# Side-chain replacements in a minibinder against PhoB

A helical tyrosine, flanked by nonpolar side chains and a proline-bearing loop, lay at the centre of the site examined on PhoB, the transcriptional regulator of the bacterial phosphate regulon.

Target sequence: MTASETPPNLLLVDDEQSIIDYIGLGLKYEKFPYQSANDCAEAEKLLREQSFDLVVLDRMLPDGDGLELCQKIRERYQIPVLMLSALGEVEDRVEGLNSGADDYLAKPFQFAELLARVRALLRRPNIAPKPDPGKEVKSGQIRILPHQRRVYKEGEEVELTPKEFELLHFLVSQSGRVFSKDDLVSHLWGADFDGFTNTVEVHISALRQKLGDDKRRLIRTVRGVGYAWEG

Starting sequence of the 77-residue minibinder: MRERERERRRLRIKIMRLRNSIFFNVELITELIEYWEKDGGDKEELIRALEKRLKEIRKNVRELKELIKRLKELEEQ

Structure prediction before any mutation:
């Protein structure tokens, strides 16, 4: 937000009132408006009725799996989602990221940890024009249908997470242009994101694996600088 | 049998959730006092908020006692 600032509006979804109260107290002090929901149905109602800039979403809800709600939120509203999980196992982290979550945070956590991740997700400077979401993009054997959020290689659909899709769509739409890791982090996760230093590398590696780009001919690494789409 | 193992797993998950609830209620007590010290405010509102957190912790402990009892019963079978 710029000169005429409206504070970002948050949605908290967790059936445990103690965590809603804890996060809410911190958000109130930081002057973040928020609403809360204790289950999937209430969350969906609020999302239909109001605009939110970020959703904090628990994995375990009484009326459904939070991963399914996450996927629905990302597909329909394209709002950043921070997932919370009480188990903290590697499989939970992988499933959360595969469901399209923008970030993941294990319980228990300190409010400062949550706030840092929320602020990072809310700040996304535009370093290049955003790709046209309705325009089909073709590059060699790769075909991207942005409206359907689908990718095909040689006619076969390639299943990507929402972040992998966003990264690929961005790179292909700016074919030949080299983007630094910091540029890509800022574009996809926000300017103040301070997560794992290899977050972009993990996503690039996943894209290469899924596209069969073992020789790095589609996505080129420019040593010391960053990445470019060259397919 | 496997049903007994599944029930033990369910109970352990419930215990973990209660532990997290206690953690967040304790953090709330600390934060409420800190904010009151920093910004000032109504003492009666602070006391009510603290009493609410203590009531929730007592509830969590009662639930935890029942879950521990059930877990012991399963282990003795």
């Amino acid at each position: 937000m710029t000169a005429s600032e409206t504070p970002p509006n948050l949605l908290l979804v967790d059936d445990e009132q103690s965590i809603i109260d804890y996060i809410g107290l911190g958000l109130k002090y930081e002057k973040f408006p928020y609403q809360s929901a204790n289950d999937c149905a209430e969350a969906e109602k609020l999302l239909r009725e109001q605009s939110f800039d970020l959703v904090v979403l628990d994995r375990m809800l009484p009326d459904g799996d939070g991963l399914e709600l996450c996927q629905k939120i990302r597909e329909r509203y394209q709002i950043p989602v921070l997932m919370l999980s009480a188990l903290g196992e590697v499989e939970d982290r992988v499933e959360g990221l595969n469901s399209g979550a923008d970030d993941y945070l294990a319980k228990p956590f300190q409010f400062a940890e949550l706030l840092a991740r929320v602020r990072a997700l809310l700040r996304r400077p535009n370093i290049a024009p955003k790709p046209d979401p309705g325009k089909e993009v073709k590059s060699g054997q790769i075909r991207i249908l942005p409206h359907q959020r689908r990718v095909y290689k040689e006619g076969e659909e390639v299943e990507l997470t929402p972040k992998e899709f966003e990264l690929l769509h961005f790179l292909v739409s700016q074919s030949g242009r080299v983007f630094s890791k910091d540029d890509l982090v800022s574009h996809l996760w926000g300017a103040d994101f301070d997560g794992f230093t290899n977050t972009v590398e993990v996503h690039i590696s996943a894209l290469r694996q899924k596209l069969g780009d073992d020789k790095r001919r589609l996505i080129r690494t420019v040593r010391g600088v960053g990445y470019a789409w060259e397919g | 049998m496997r049903e007994r193992e599944r029930e033990r797993r369910r109970l352990r998950i419930k215990i973990m959730r209660l532990r997290n609830s206690i953690f967040f209620n304790v953090e709330l007590i600390t934060e409420l006092i800190e904010y009151w010290e920093k910004d000032g405010g109504d003492k009666e509102e602070l006391i009510r908020a603290l009493e609410k957190r203590l009531k929730e912790i007592r509830k969590n402990v009662r639930e935890l006692k029942e879950l521990i009892k059930r877990l012991k019963e399963l282990e003795e079978q």

All structures and binding outcomes were computed, and none was measured experimentally.

In the starting model, the binder's first helix placed F24 against that tyrosine, target Y22, and against target S18, I19, P108 and F109. Binder R17 formed salt bridges with target D15 and E16, while R53, on the binder's second helix, paired with target D21. Each design was derived from the best one so far, termed the incumbent.

## Design 1: F24W

Against the starting design, F24W was predicted to give a far poorer binder. Tryptophan reached the same target residues as phenylalanine, but binder M16 lost its contact with target A86, and binder S21 its hydrogen bond to target S18. The larger ring may have displaced the helix. The starting design remained the incumbent.

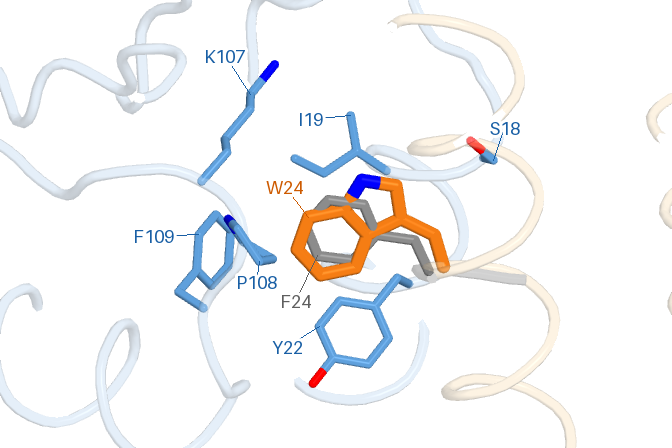
F24W near target I19, Y22 and F109, with the old side chain gray, the new one orange and target residues blue. Throughout, dashed lines are the polar contacts of just the one model drawn; only those that persist from model to model count as bonds in the text.

## Design 2: M16W/R17N/F24I/K38I

Carrying M16W/R17N/F24I/K38I, the binder was expected to bind far more weakly than the incumbent. It could not be placed reliably, so its new contacts were unknown. Asparagine lacked the charge that had paired with target D15 and E16, and isoleucine lacked the central aromatic ring, but neither effect was isolated.

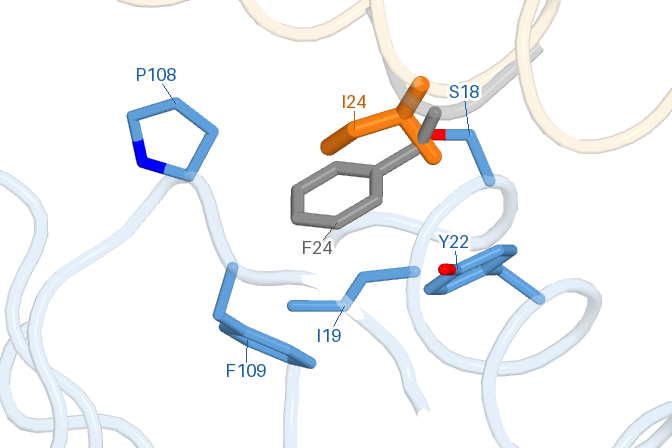
F24I, superimposed on the earlier design's pose, beside target I19, Y22 and F109.

## Design 3: Y35I

Y35I left the predicted hold on the target about as it was, and was not retained. Like tyrosine, isoleucine rested against target L25 and Y29, suggesting that this late turn of the first helix needed no aromatic ring.

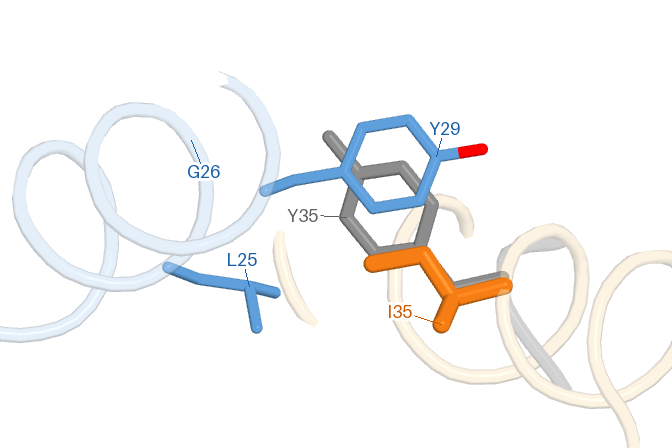
Y35I beside target L25, G26 and Y29.

## Design 4: E27P

Applied to the incumbent, E27P strongly disfavored modelled binding. The glutamate had lain against target Y22, whereas the variant had no dependable bound position. Proline cannot donate a backbone hydrogen bond and probably distorted the helix in the middle of the interface.

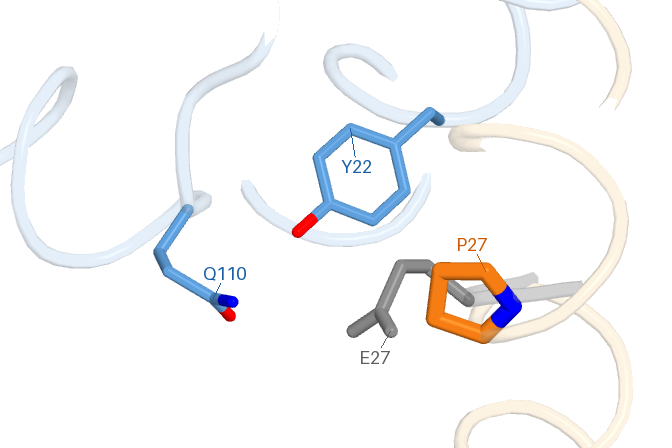
E27P near target Y22 and Q110.

## Design 5: F24L/N25H/L28V/Y35W

Relative to the incumbent, F24L/N25H/L28V/Y35W was predicted to yield a much poorer binder. Its placement was uncertain. Binder F24 and L28 had both contacted target Y22, so smaller side chains may have left that ring poorly covered, although the other replacements could also have contributed.

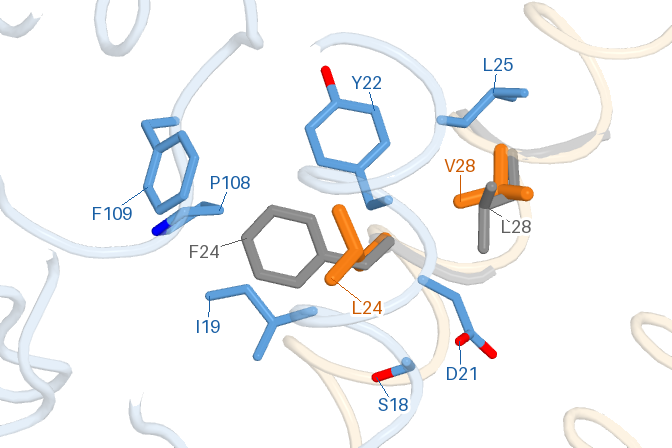
F24L/L28V, superimposed on the earlier design's pose, near target Y22, L25 and F109.

## Design 6: L28F

With L28F, the binder was computed to bind more strongly, and it became the incumbent. Phenylalanine kept the leucine's contacts with target D21, Y22 and L25, and binder R53 now packed against its salt-bridge partner, target D21. The broader side chain plausibly covered this face of the target helix more fully.

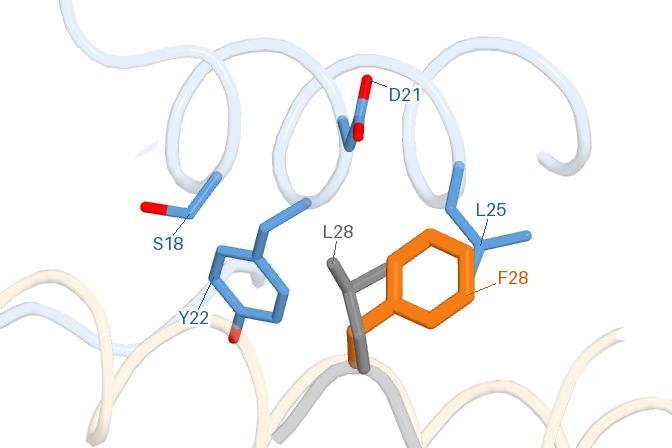
L28F beside target D21, Y22 and L25.

## Design 7: R17K/S21T/F24V/Y35N

R17K/S21T/F24V/Y35N left the modelled hold far looser than the incumbent's. No trustworthy complex emerged to show why. Lysine preserved a charge and threonine a hydroxyl, but valine was probably too short to span target Y22 and the P108 loop, and asparagine offered target Y29 little nonpolar surface.

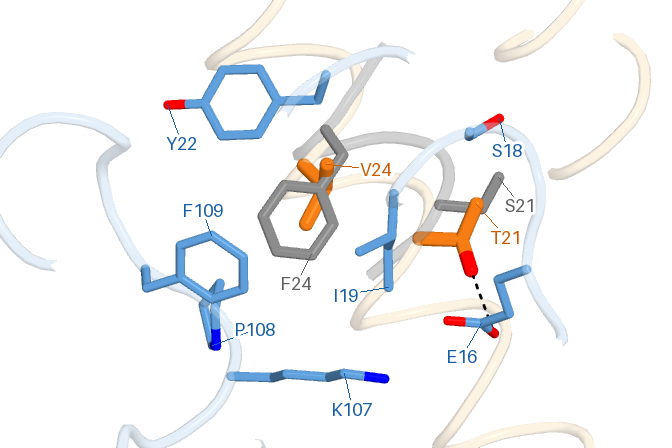
F24V/S21T near target S18, Y22 and P108.

## Design 8: N20L/F23W/N25Y/F28T

Introduced into the incumbent, N20L/F23W/N25Y/F28T favored predicted binding, and all four replacements were carried forward. Binder L20 settled against target K107 and P108, and binder Y25 against target S18, where the asparagines had only grazed. Binder W23 kept the contact with target P108 and extended it to F109.

In contrast, binder T28 scarcely reached target D21, Y22 and L25, and binder R53 kept its salt bridge to target D21 but lost the added packing. The gains apparently outweighed these losses, though no single replacement could be credited.

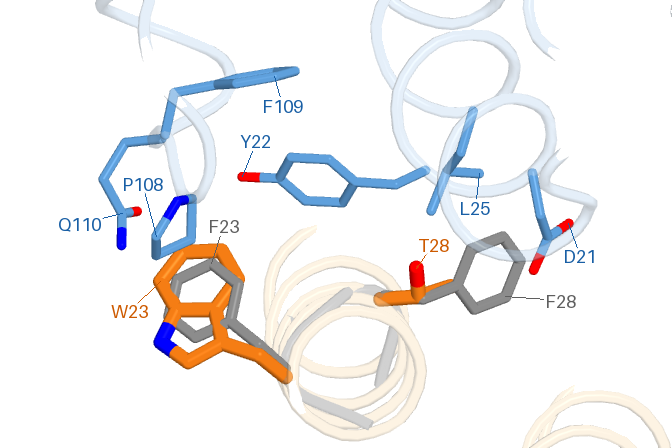
F23W/F28T near target Y22, L25, P108 and F109.

## Design 9: R17Q/F24M/Y25L/R53Q

Against the new incumbent, R17Q/F24M/Y25L/R53Q was predicted to produce a far poorer binder. Its bound arrangement was unresolved. Neutral glutamines could not reproduce the salt bridges to target D15, E16 and D21, and two rings that had contacted target S18 were removed. Either loss may have mattered.

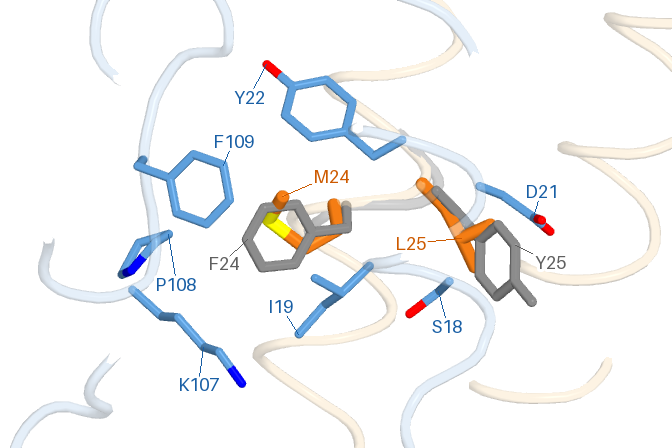
F24M/Y25L near target S18, D21 and Y22.

## Design 10: L20E/F24A/L32P/R53Y

Bearing L20E/F24A/L32P/R53Y, the binder was expected to be much weaker than the incumbent. No reliable placement was found, and several causes were plausible. Alanine removed the central ring, proline interrupted the helix opposite target L25, glutamate put a charge beside target P108, and tyrosine could not form a salt bridge with target D21.

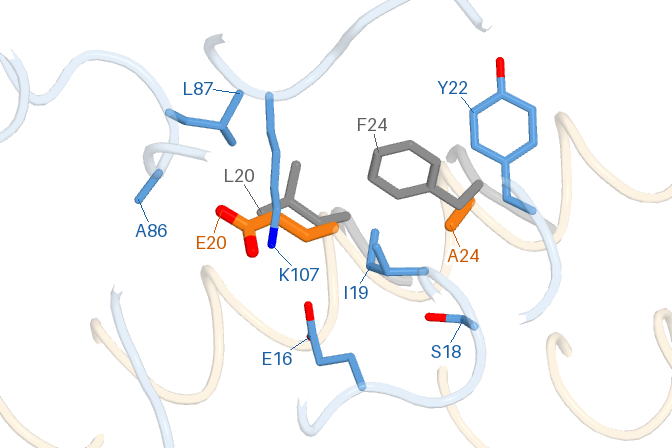
F24A/L20E near target I19, Y22 and K107.

## Design 11: S21K/W23L/F24W/E27A

S21K/W23L/F24W/E27A greatly loosened the computed hold relative to the incumbent. The new contacts could not be assigned. In the incumbent, binder S21 and E27 had hydrogen-bonded to target S18 and Q110, respectively, and binder W23 had covered target P108 and F109. F24W had already fared badly alone and may have contributed again.

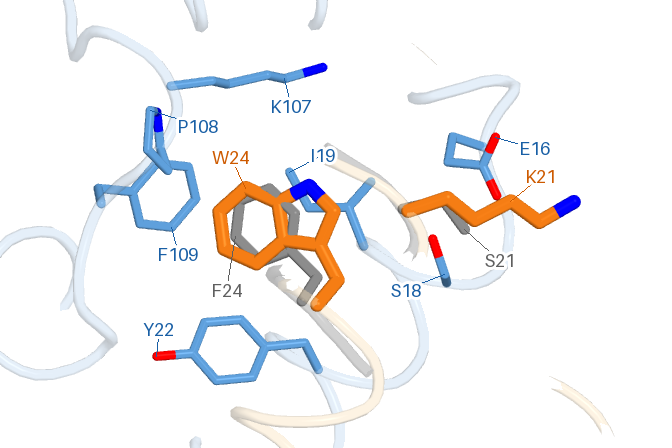
F24W/S21K near target E16, S18 and Y22.

## Design 12: R17K/L20V/L32A/D39N

Applied to the incumbent, R17K/L20V/L32A/D39N heavily disfavored predicted binding. Despite its positive charge, binder K17 made no salt bridge to target D15 or E16 and only brushed target M60, suggesting that arginine's reach and forked guanidinium group mattered. The shorter binder V20 and A32 made only glancing contact with the target's P108 loop and L25, respectively.

Binder N39 lost the hydrogen bond and packing that aspartate had made with target Y29, and the bond from binder E27 to target Q110 also disappeared. The interface thus thinned along much of the helix.

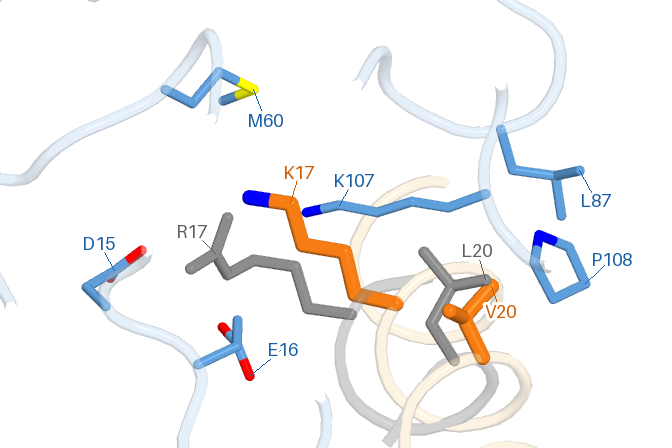
R17K/L20V near target D15, E16, M60 and P108.

## Design 13: E31M

Compared with the incumbent, E31M was predicted to give a better binder, and it was retained. Glutamate had only skimmed target Y22 and L25, whereas methionine nestled against both and reached target G26 and F111. A flexible, uncharged side chain probably suited this nonpolar patch, where the glycine left room and a carboxylate would be costly to bury.

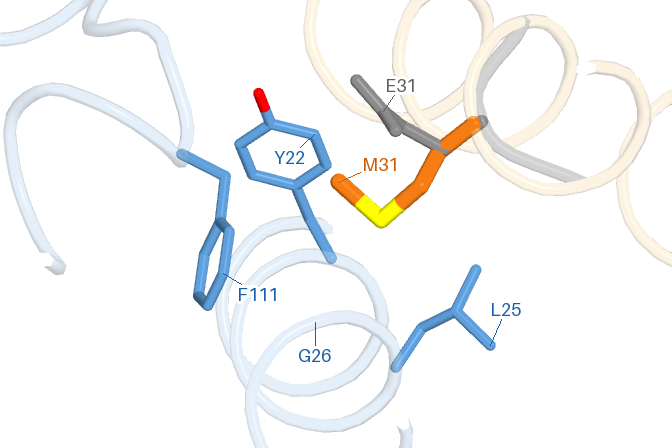
E31M beside target Y22, L25, G26 and F111.

## Design 14: R17Y/F24N/Y25S/T28W

Carrying R17Y/F24N/Y25S/T28W, the binder was modelled as far weaker than the incumbent. Its position on the target was indeterminate. Removal of the binder R17 salt bridges and introduction of a polar amide beside target I19 and F109 were likely liabilities, but their effects could not be separated from those of Y25S and T28W.

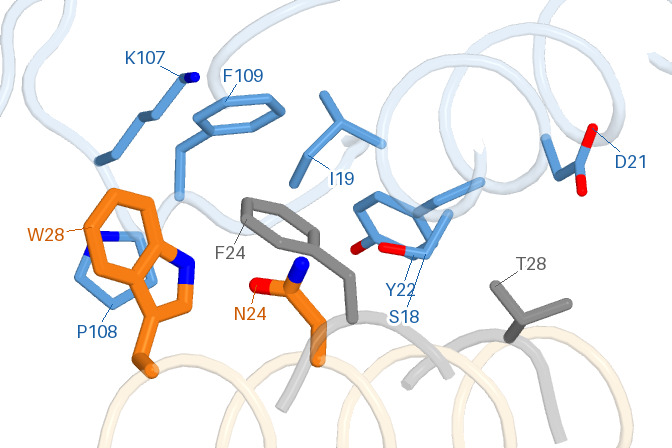
F24N/T28W near target I19, D21, Y22 and F109.

## Design 15: Y35H

Y35H left the expected hold essentially unchanged, and the incumbent was kept. Histidine maintained contact with target Y29 but not target L25. Binder D39 lost its hydrogen bond and packing with target Y29, while binder M31 gained contact with that ring, perhaps in compensation.

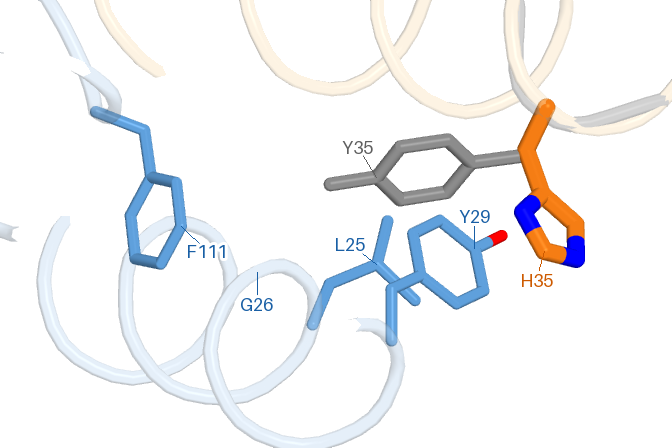
Y35H near target L25, Y29 and F111.

## Design 16: Y25N/T28L/M31D/A49P

Made in the incumbent, Y25N/T28L/M31D/A49P strongly disfavored computed binding. Binder L28 restored packing with target D21, Y22 and L25, but binder N25 hardly reached target S18. The short, charged binder D31 lost target G26 and F111 and merely grazed target Y22 and L25. Binder position 49 had no stable target contact before or after, although proline may have destabilized the second helix.

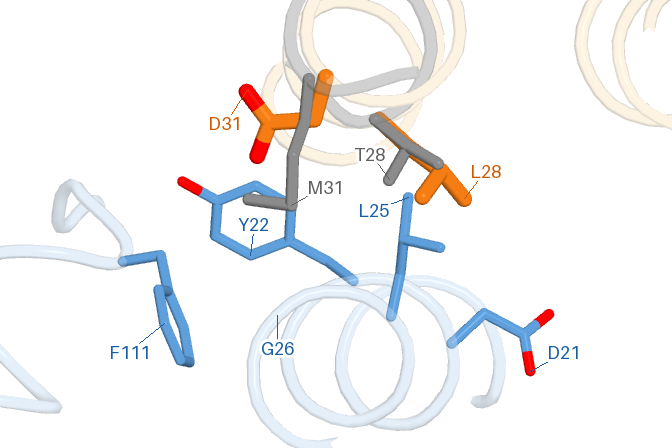
M31D/T28L near target Y22, L25, G26 and F111.

## The final design: N20L/F23W/N25Y/L28T/E31M

Design 13 was the best overall and was predicted to bind far better than the starting design.

Final sequence: MRERERERRRLRIKIMRLRLSIWFYVETITMLIEYWEKDGGDKEELIRALEKRLKEIRKNVRELKELIKRLKELEEQ

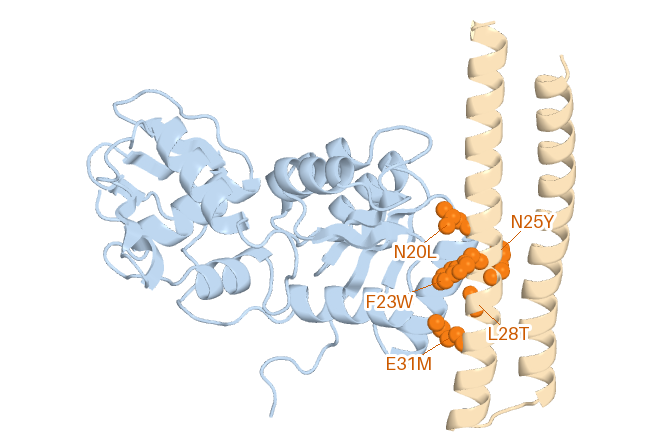
The final complex, with the target pale blue, the binder pale orange and side chains differing from the start as orange spheres.

## What the predictions favored against PhoB

The predictions favored a continuous binder helix with phenylalanine at position 24, between target I19, Y22 and the P108 loop. Every design that altered it fared far worse, although only tryptophan was tested alone. Methionine at binder position 31, facing target G26 and F111, was beneficial by itself. Binder L20 and W23 against the loop and Y25 against target S18 were favored as part of a group. At binder position 28, phenylalanine outperformed leucine, yet threonine was accommodated within that group.

The favored designs also kept binder R17 and R53 opposite the target's acidic residues, binder S21 bonded to target S18, and binder M16 and L32 on nonpolar surfaces, though none was tested singly. Binder E27 and D39 supplied further hydrogen bonds in the final model, while binder position 35 accepted tyrosine, isoleucine or histidine. The predictions argued against resizing binder F24 or placing proline in the contact helix and, less directly, against replacing the arginines, shortening the interface leucines or putting an acidic side chain at binder position 31.